Mutating a nanobody against a MerR family regulator

The starting design is a 119-residue nanobody (VHH) that has no well-defined place on its target: the prediction cannot settle on how the two proteins sit together. The target is a MerR family transcriptional regulator from a Gammaproteobacteria bacterium, and its sequence here may be just one domain. None of these binders has been made or tested, so structures and binding effects alike are computed.

Target sequence: MASTPKQTLTGLILDDNCLFTLDEMSKACAVRIEFIIELVDEGIVEPMQRQRKQSQWSFTGRSMLRVRKARRLQQDLGINLAGIALVLDMLEENERLRERLSRLL

Starting nanobody: QVKLQESGGGLVQPGGSLRLSCASSVPLSSFSQMGWYRQAPGKQRELVAGIRSSGDTQYADSVKGRFTISRDDAKNTVFLQMNSLTTEDTAVYYCNAITLGIGDFDQYWGQGTQVTVSS

This is the structural model for those sequences.
Amino acid sequence: MASTPKQTLTGLILDDNCLFTLDEMSKACAVRIEFIIELVDEGIVEPMQRQRKQSQWSFTGRSMLRVRKARRLQQDLGINLAGIALVLDMLEENERLRERLSRLL
Amino acid sequence: QVKLQESGGGLVQPGGSLRLSCASSVPLSSFSQMGWYRQAPGKQRELVAGIRSSGDTQYADSVKGRFTISRDDAKNTVFLQMNSLTTEDTAVYYCNAITLGIGDFDQYWGQGTQVTVSS
Repeated sequence: MASTPKQTLTGLILDDNCLFTLDEMSKACAVRIEFIIELVDEGIVEPMQRQRKQSQWSFTGRSMLRVRKARRLQQDLGINLAGIALVLDMLEENERLRERLSRLL
Repeated sequence: QVKLQESGGGLVQPGGSLRLSCASSVPLSSFSQMGWYRQAPGKQRELVAGIRSSGDTQYADSVKGRFTISRDDAKNTVFLQMNSLTTEDTAVYYCNAITLGIGDFDQYWGQGTQVTVSS
């Protein structure tokens, strides 16, 4: 069994080297392309080649995780994108702090 | 169950060529993308080359111009032609495939094939 030391989503292994197009992100996250574009505009996710045409954008598996979390926050809480960005930043800082704590214990 | 089987690895002298094959137990049309990754001892696994169902390809900068990824849908096989090999290309090469579904995806790996470039 080949394993990867990458973040997982629902038991799937996501790799920073695994790249997805905008269409693939839309399909895999069950969101409209416009939603992903809005997330990019808000700075919540960043394509590898932001300066290129949207049709040429590629996203990492880490970006896919953020899109899926953003979708859940919008669905569950009904907050706007700025609120989603704030919550995601807070969650990541919390995880960072917890990881530091686990190393001290 | 999706199975990927690599072959074609081996020992080759610097400047030589090898052709890797990855046979799939299912039609390649089942995958949104396939690719080759490699992992040298003590290093992280890295993308070498990828090919999408559209036929679009991508390559790591270190292999551009030397490696070519291709697919043969009739044989359910993806190939990696490796030319002008150097010792830096020594690694285990893994075949990878991704299926995309609505709100989900799956990733599949082969067991790897060793490529050793040595004089």

Numbering runs sequentially along each chain and follows no antibody scheme. Mutations are always in the binder. Each variant is built from, and compared with, the reference, meaning the best design so far.

1. G101E/G103R/D106N/Q107E, all in CDR3, is predicted to weaken binding. Two glycines give way to long, charged side chains, an acid becomes an amide and an amide becomes an acid. Neither design docks convincingly, so there are no contacts to explain the loss.

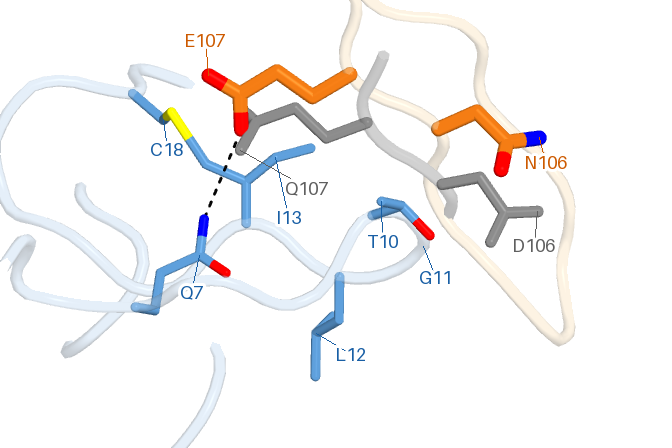
Q107E and D106N near target Q7, T10, L12, I13 and C18, with old side chains gray, new ones orange and target residues blue, as in all the close-ups. Dashes in these pictures mark polar contacts in a single prediction; a bond that most other predictions lack is treated as absent in the text.

2. For I98V/G103P, the predicted effect on binding is unfavorable. Valine trims a methyl group from position 98, and proline restricts the CDR3 backbone and removes its amide hydrogen at 103. The placement stays uncertain, and neither mutation can be singled out.

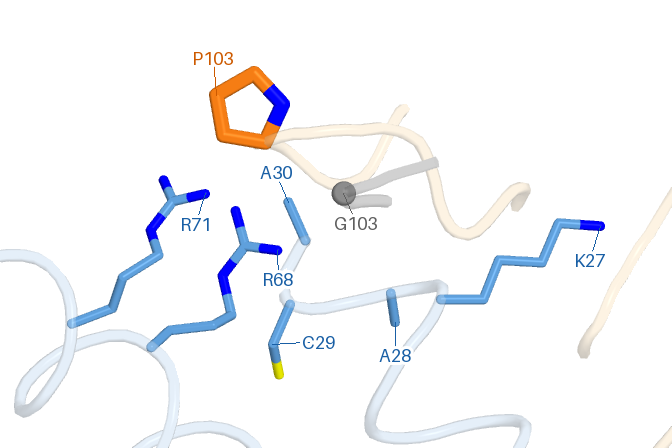
G103P near target K27, A28, A30, R68 and R71.

3. Following G103Q, modelled binding is reduced. Here the glycine is changed alone, so the cost belongs to this position, but without a reliable complex I cannot say whether lost flexibility or added bulk is responsible.

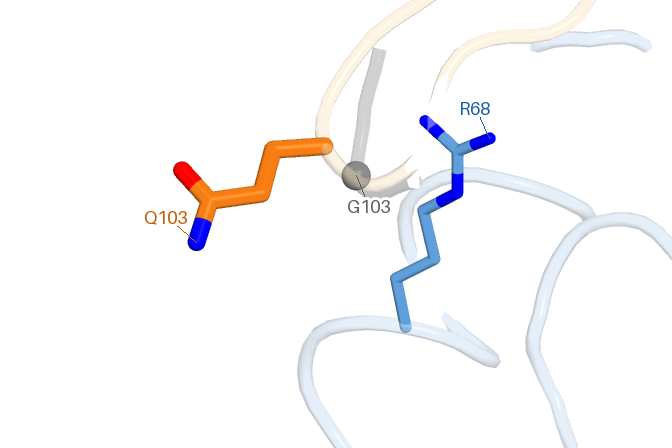
G103Q near target R68, with the old binder laid onto the new pose.

4. With Q107T, the target is expected to be bound less well than by the reference. A short, branched side chain replaces a longer polar one late in CDR3, and the nanobody still finds no definite site.

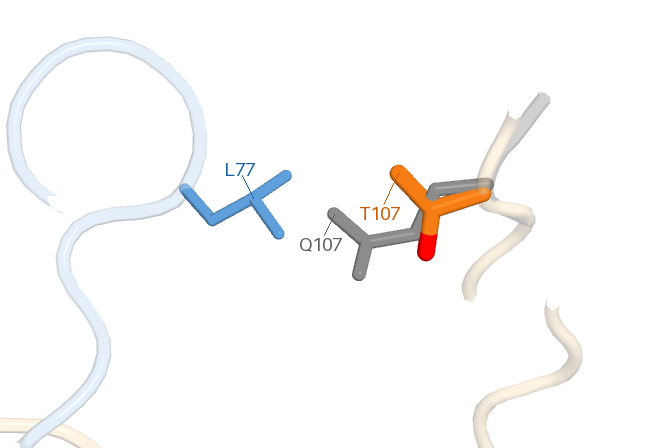
Q107T near target L77, with the old binder laid onto the new pose.

5. The computed effect of L100T on binding is detrimental. Threonine offers less hydrophobic surface than leucine and adds a hydroxyl. That may matter, though the docking is too uncertain to show it.

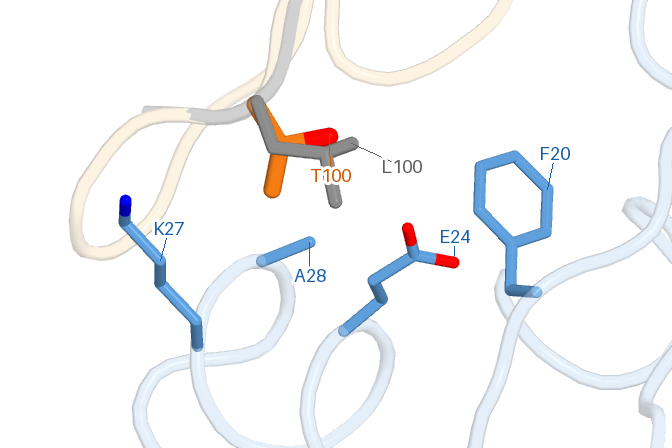
L100T near target F20, E24, K27 and A28.

6. L100K is predicted to weaken binding. Again there are no dependable contacts, but a polar and a charged replacement have now both cost something, which suggests that position 100 prefers a nonpolar residue.

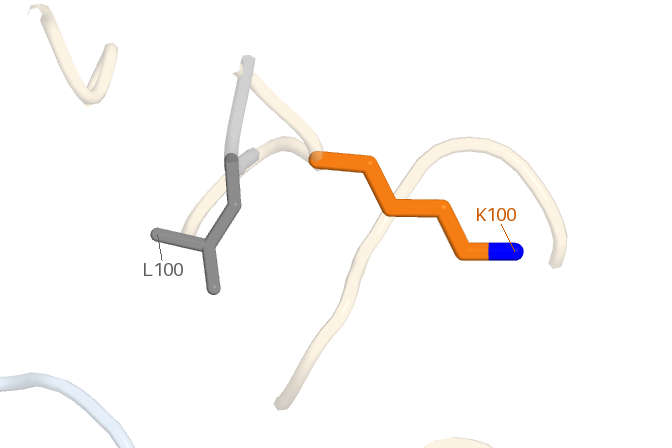
L100K, with the old binder laid onto the new pose and no target residue close enough to draw.

7. For L100K/I102Q, the modelled effect on binding is unfavorable. Two hydrophobic CDR3 residues turn polar, and the complex remains unresolved. Since L100K is already a liability alone, we learn little about I102Q. The starting design is still the reference.

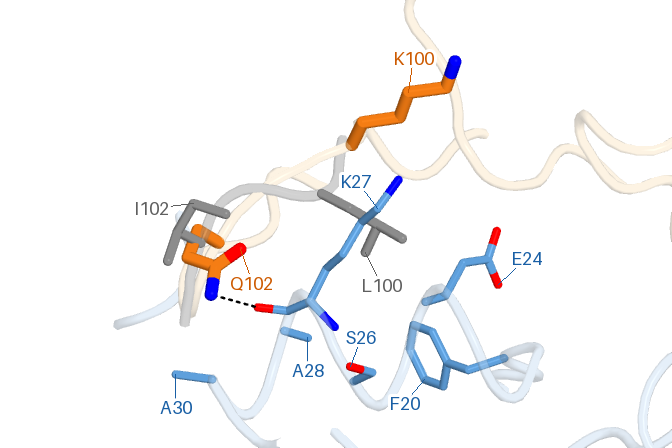
L100K and I102Q near target F20, E24, K27, A28 and A30.

8. Following I102W, predicted binding is enhanced. The nanobody now settles into a definite pose, with W102 lying against the target's helical K27 and the nearby loop residue A30. The broad indole ring probably covers the lysine's aliphatic stem and the alanine's methyl group better than isoleucine can. This variant becomes the reference.

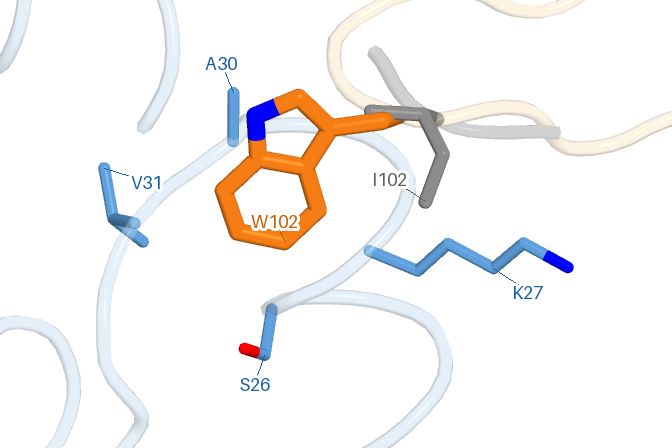
I102W near target S26, K27, A30 and V31.

9. With R52Q/W102D/G103S/F105L, the target is expected to be bound far less well than by the reference. In the reference, R52 of CDR2 forms a salt bridge with target E24, hydrogen-bonds to the backbone of L19 and rests on T21. The backbone of G103 hydrogen-bonds to the target's K27 backbone and to R68, while F105 leans on target L12 and M64. The variant has no reliable pose. Giving up the tryptophan and the arginine's charge are plausible causes, but the four mutations cannot be separated.

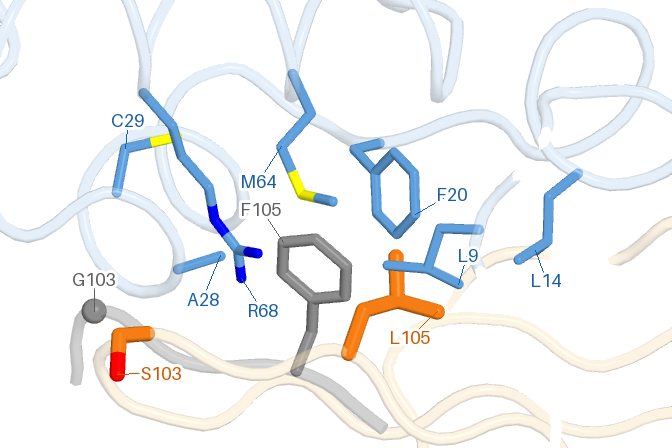
F105L and G103S near target L9, F20, A28, M64 and R68.

10. The computed effect of L100V/G101V/G103D/F105V on binding is strongly favorable. D103 keeps the glycine's backbone hydrogen bonds, touches target A30 and adds salt bridges to R68 and R71, helical arginines well suited to a carboxylate. V100 retains the leucine's contact with target E24 and its backbone bond to K27, and now also nestles against F20, K27 and A28. V105 exchanges target L12 for L9 and F20, keeps M64, and pairs its backbone with that of L9. V101, like the glycine, only grazes K27 and A28.

Elsewhere, binder D106 gains a salt bridge with target K6, and binder Q33 loses a hydrogen bond to E24. My reading is that compact valines let the loop sit closer while the aspartate matches the local charge, though no mutation is tested alone. All four are carried into the new reference.

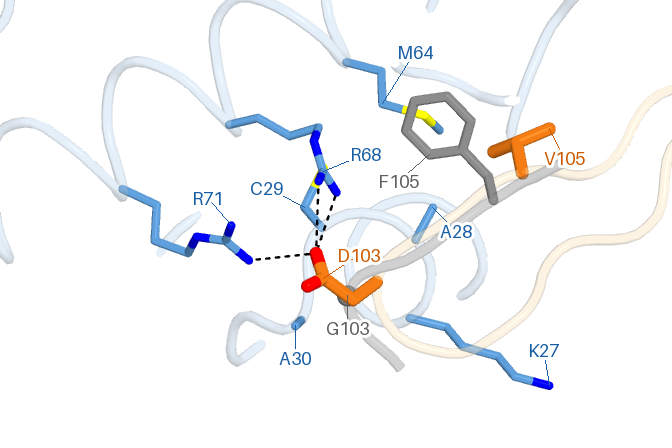
F105V and G103D near target K27, A28, A30, M64, R68 and R71.

11. Q33E/R52K/D103F/Q107L is predicted to weaken binding greatly. In the reference, Q33 of CDR1 and R52 both hydrogen-bond to the target's L19 backbone, and Q107 makes a main-chain bond with target Q7. The variant no longer docks with any certainty. Phenylalanine cannot replace D103's salt bridges, lysine lacks arginine's spread of hydrogen-bond donors, and E33 may put a negative charge near target E24. Any of these could contribute.

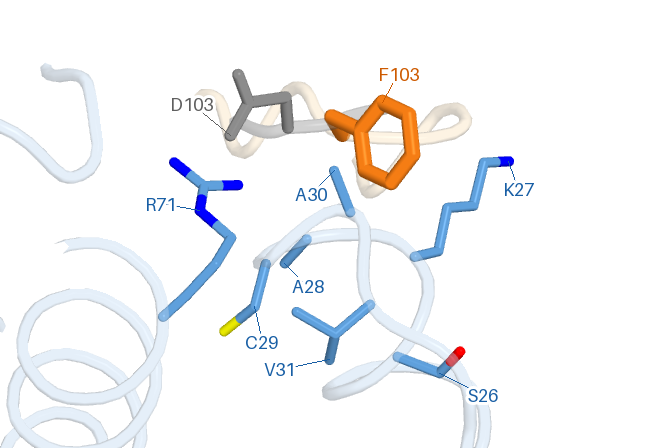
D103F near target K27, A28, A30 and R71, with the variant laid onto the reference pose.

12. For I98H/V100I/D104W/D106Y, the predicted effect on binding is strongly unfavorable. Before the change, I98 brushes target C18 and F20, V100 fits against F20 and the helix, and D106 pairs with K6. D104 sits on target T8 and hydrogen-bonds to the backbones of L9 and A28. Afterwards no pose can be trusted. Every replacement is bulkier, so crowding of a close-fitting loop is a reasonable guess.

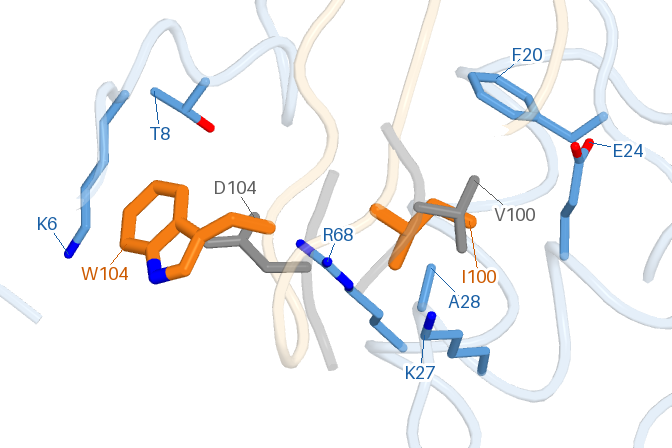
D104W and V100I near target K6, T8, F20, E24, K27 and A28.

13. Following Q33L/R52F/I98T/D106W, modelled binding is reduced. The nanobody adopts a different pose: F52 meets target I79, G83 and L86, T98 meets L77, L33 skims L77 and I79, and W106 has no lasting partner. The mutated positions lose their polar links to target L19, E24 and K6. Hydrophobic side chains at 33 and 52 seem to favor another, greasier patch, which does not make up for the original site.

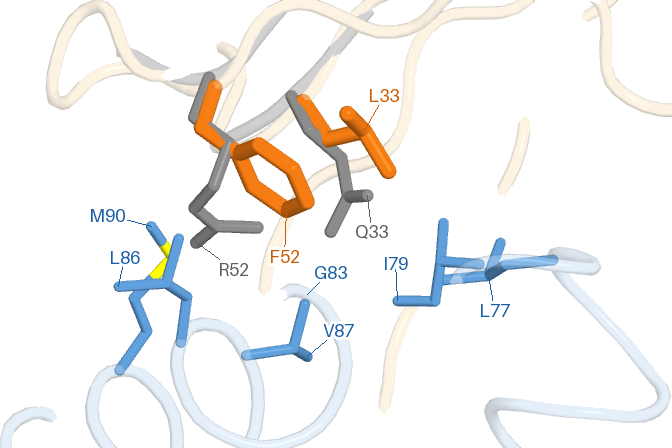
R52F and Q33L near target L77, I79, G83 and L86, with the old binder laid onto the new pose.

14. With S32N/Q107E, the target is expected to be bound much more poorly than by the reference. S32 of CDR1 has only a glancing contact with target E24, and Q107 bonds to Q7 through its main chain. These modest contacts do not explain why the variant loses its defined pose.

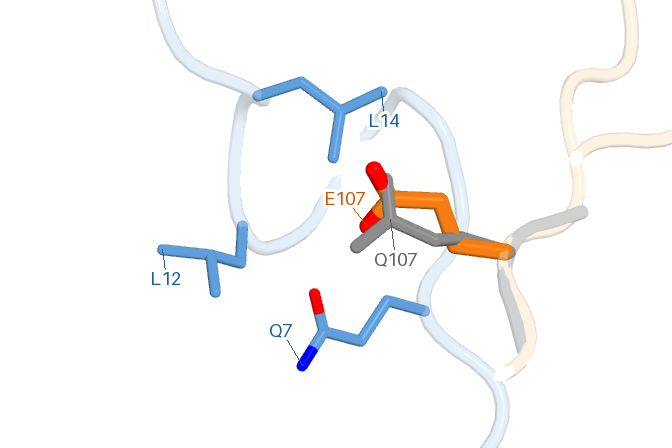
Q107E near target Q7, L12 and L14, with the variant laid onto the reference pose.

15. The computed effect of V105Q/Q107G on binding is severely detrimental. V105 lies against target L9, F20 and M64, a hydrophobic cluster where a glutamine amide would probably find no partner. Glycine at 107 may also loosen the backbone that pairs with target Q7. The docking becomes unreliable, and either mutation could be responsible.

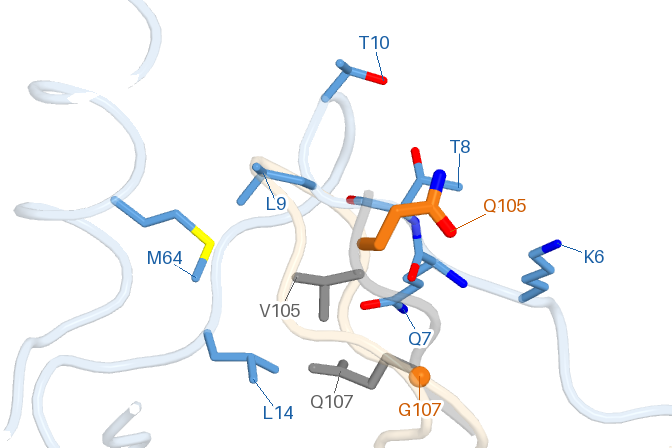
V105Q and Q107G near target Q7, T8, L9 and M64, with the variant laid onto the reference pose.

16. Q107E alone is predicted to weaken binding sharply. It is enough to unsettle the pose, so it could account for variant 14 without S32N. Glutamate can make the same main-chain bond to target Q7, so the contacts give no explanation. The added charge may be unwelcome, but neutral T, L and G at this position also appear only in poorer variants.

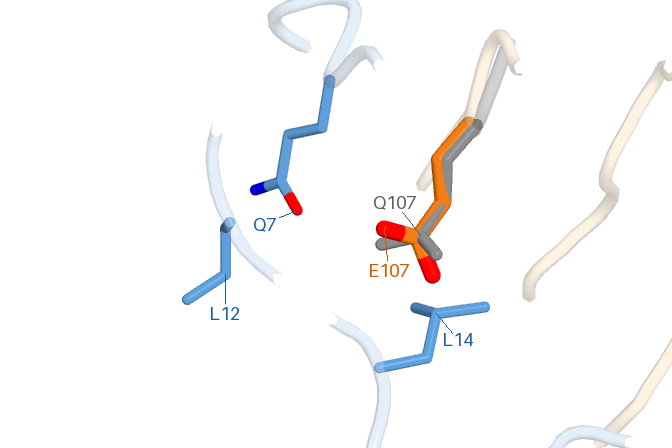
Q107E alone near target Q7, L12 and L14, with the variant laid onto the reference pose.

17. For V101S/W102A, the modelled effect on binding is unfavorable. The nanobody stays docked, and S101 grazes target K27 and A28 just as the valine does. A102, however, loses A30 and scarcely reaches K27. Together with variant 8, this points to the missing ring as the likelier cause.

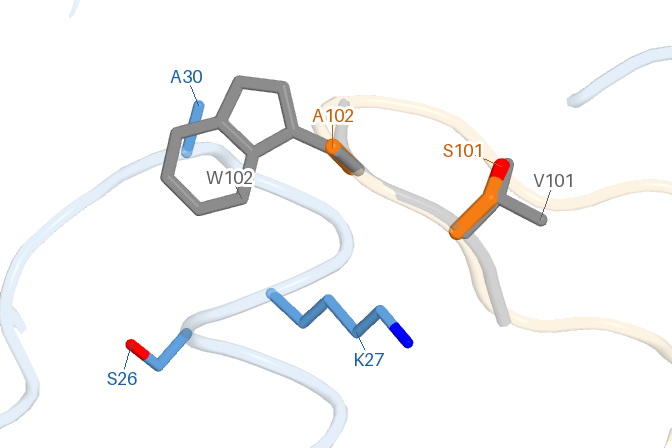
W102A and V101S near target S26, K27 and A30.

18. Following S32D/D106Q, predicted binding is greatly reduced. D32 brings an acid to a position beside target E24, where repulsion is plausible, and Q106 cannot keep the salt bridge to K6. No credible pose remains to tell the two effects apart.

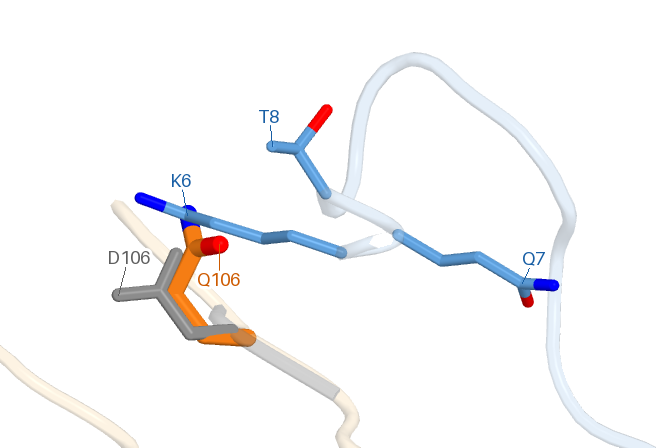
D106Q near target K6, Q7 and T8, with the variant laid onto the reference pose.

19. With D104N/D106L, the target is expected to be bound better than by the reference. N104 keeps the main-chain bond to target A28 but lets go of T8 and L9. L106 gives up K6 and finds no steady partner, while framework W109 gains contact with target I13. The K6 salt bridge thus appears dispensable. Shedding two negative charges may suit a target rich in acidic residues, or allow a slight reseating, but the contacts do not fully explain the gain. Both mutations are kept.

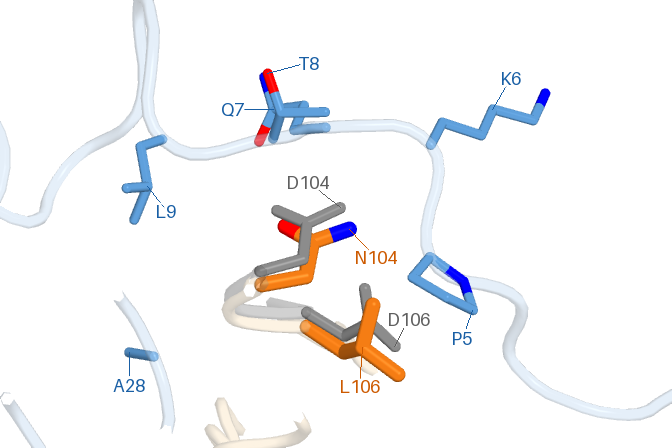
D104N and D106L near target K6, Q7, T8, L9 and A28.

Variant 19 is the best design overall, carrying L100V/G101V/I102W/G103D/D104N/F105V/D106L. It is predicted to bind far better than the start, although confidence in its interface is only moderate.

Final nanobody: QVKLQESGGGLVQPGGSLRLSCASSVPLSSFSQMGWYRQAPGKQRELVAGIRSSGDTQYADSVKGRFTISRDDAKNTVFLQMNSLTTEDTAVYYCNAITVVWDNVLQYWGQGTQVTVSS

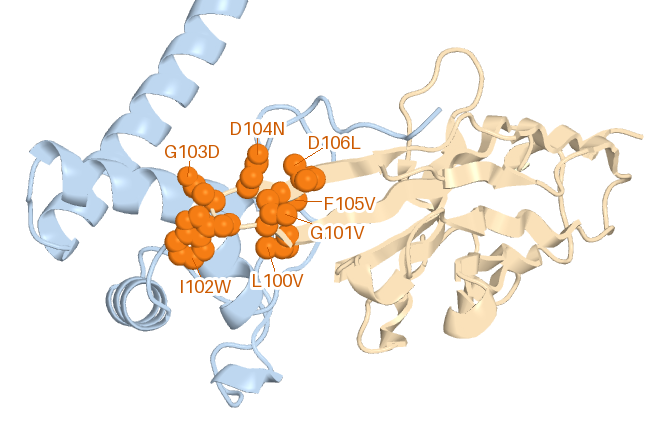
The whole final complex, with the target pale blue, the binder pale orange and side chains that differ from the start as orange spheres.

For this target, the predictions favor a CDR3 that fits closely around the helix bearing K27 and A28. They favor compact hydrophobic side chains at binder positions 100 and 105, meeting target F20 from beside the helix and from beside L9 and M64, respectively. Position 102 suits a large aromatic ring over K27 and A30, the best-isolated gain in the run. Position 103 suits an acid facing R68 and R71, and the backbones of 103 and 104 should stay free to bond to K27 and A28. Neutral residues serve at 104 and 106.

Outside that stretch, the models favor keeping Q33 and R52 as hydrogen-bond partners for the target's L19 backbone, with R52 also countering E24. Binder Q58 and L47 engage target N17, I98 rests on C18, and framework Y37 and W109 cover I13. The predictions argue against polar residues at 100 and against replacing Q107, especially with glutamate. On weaker evidence from combined mutations, they also disfavor a polar 105, a small 102, bulky rings at 103 or 104, acids in CDR1 near target E24, and hydrophobic residues at 33 and 52.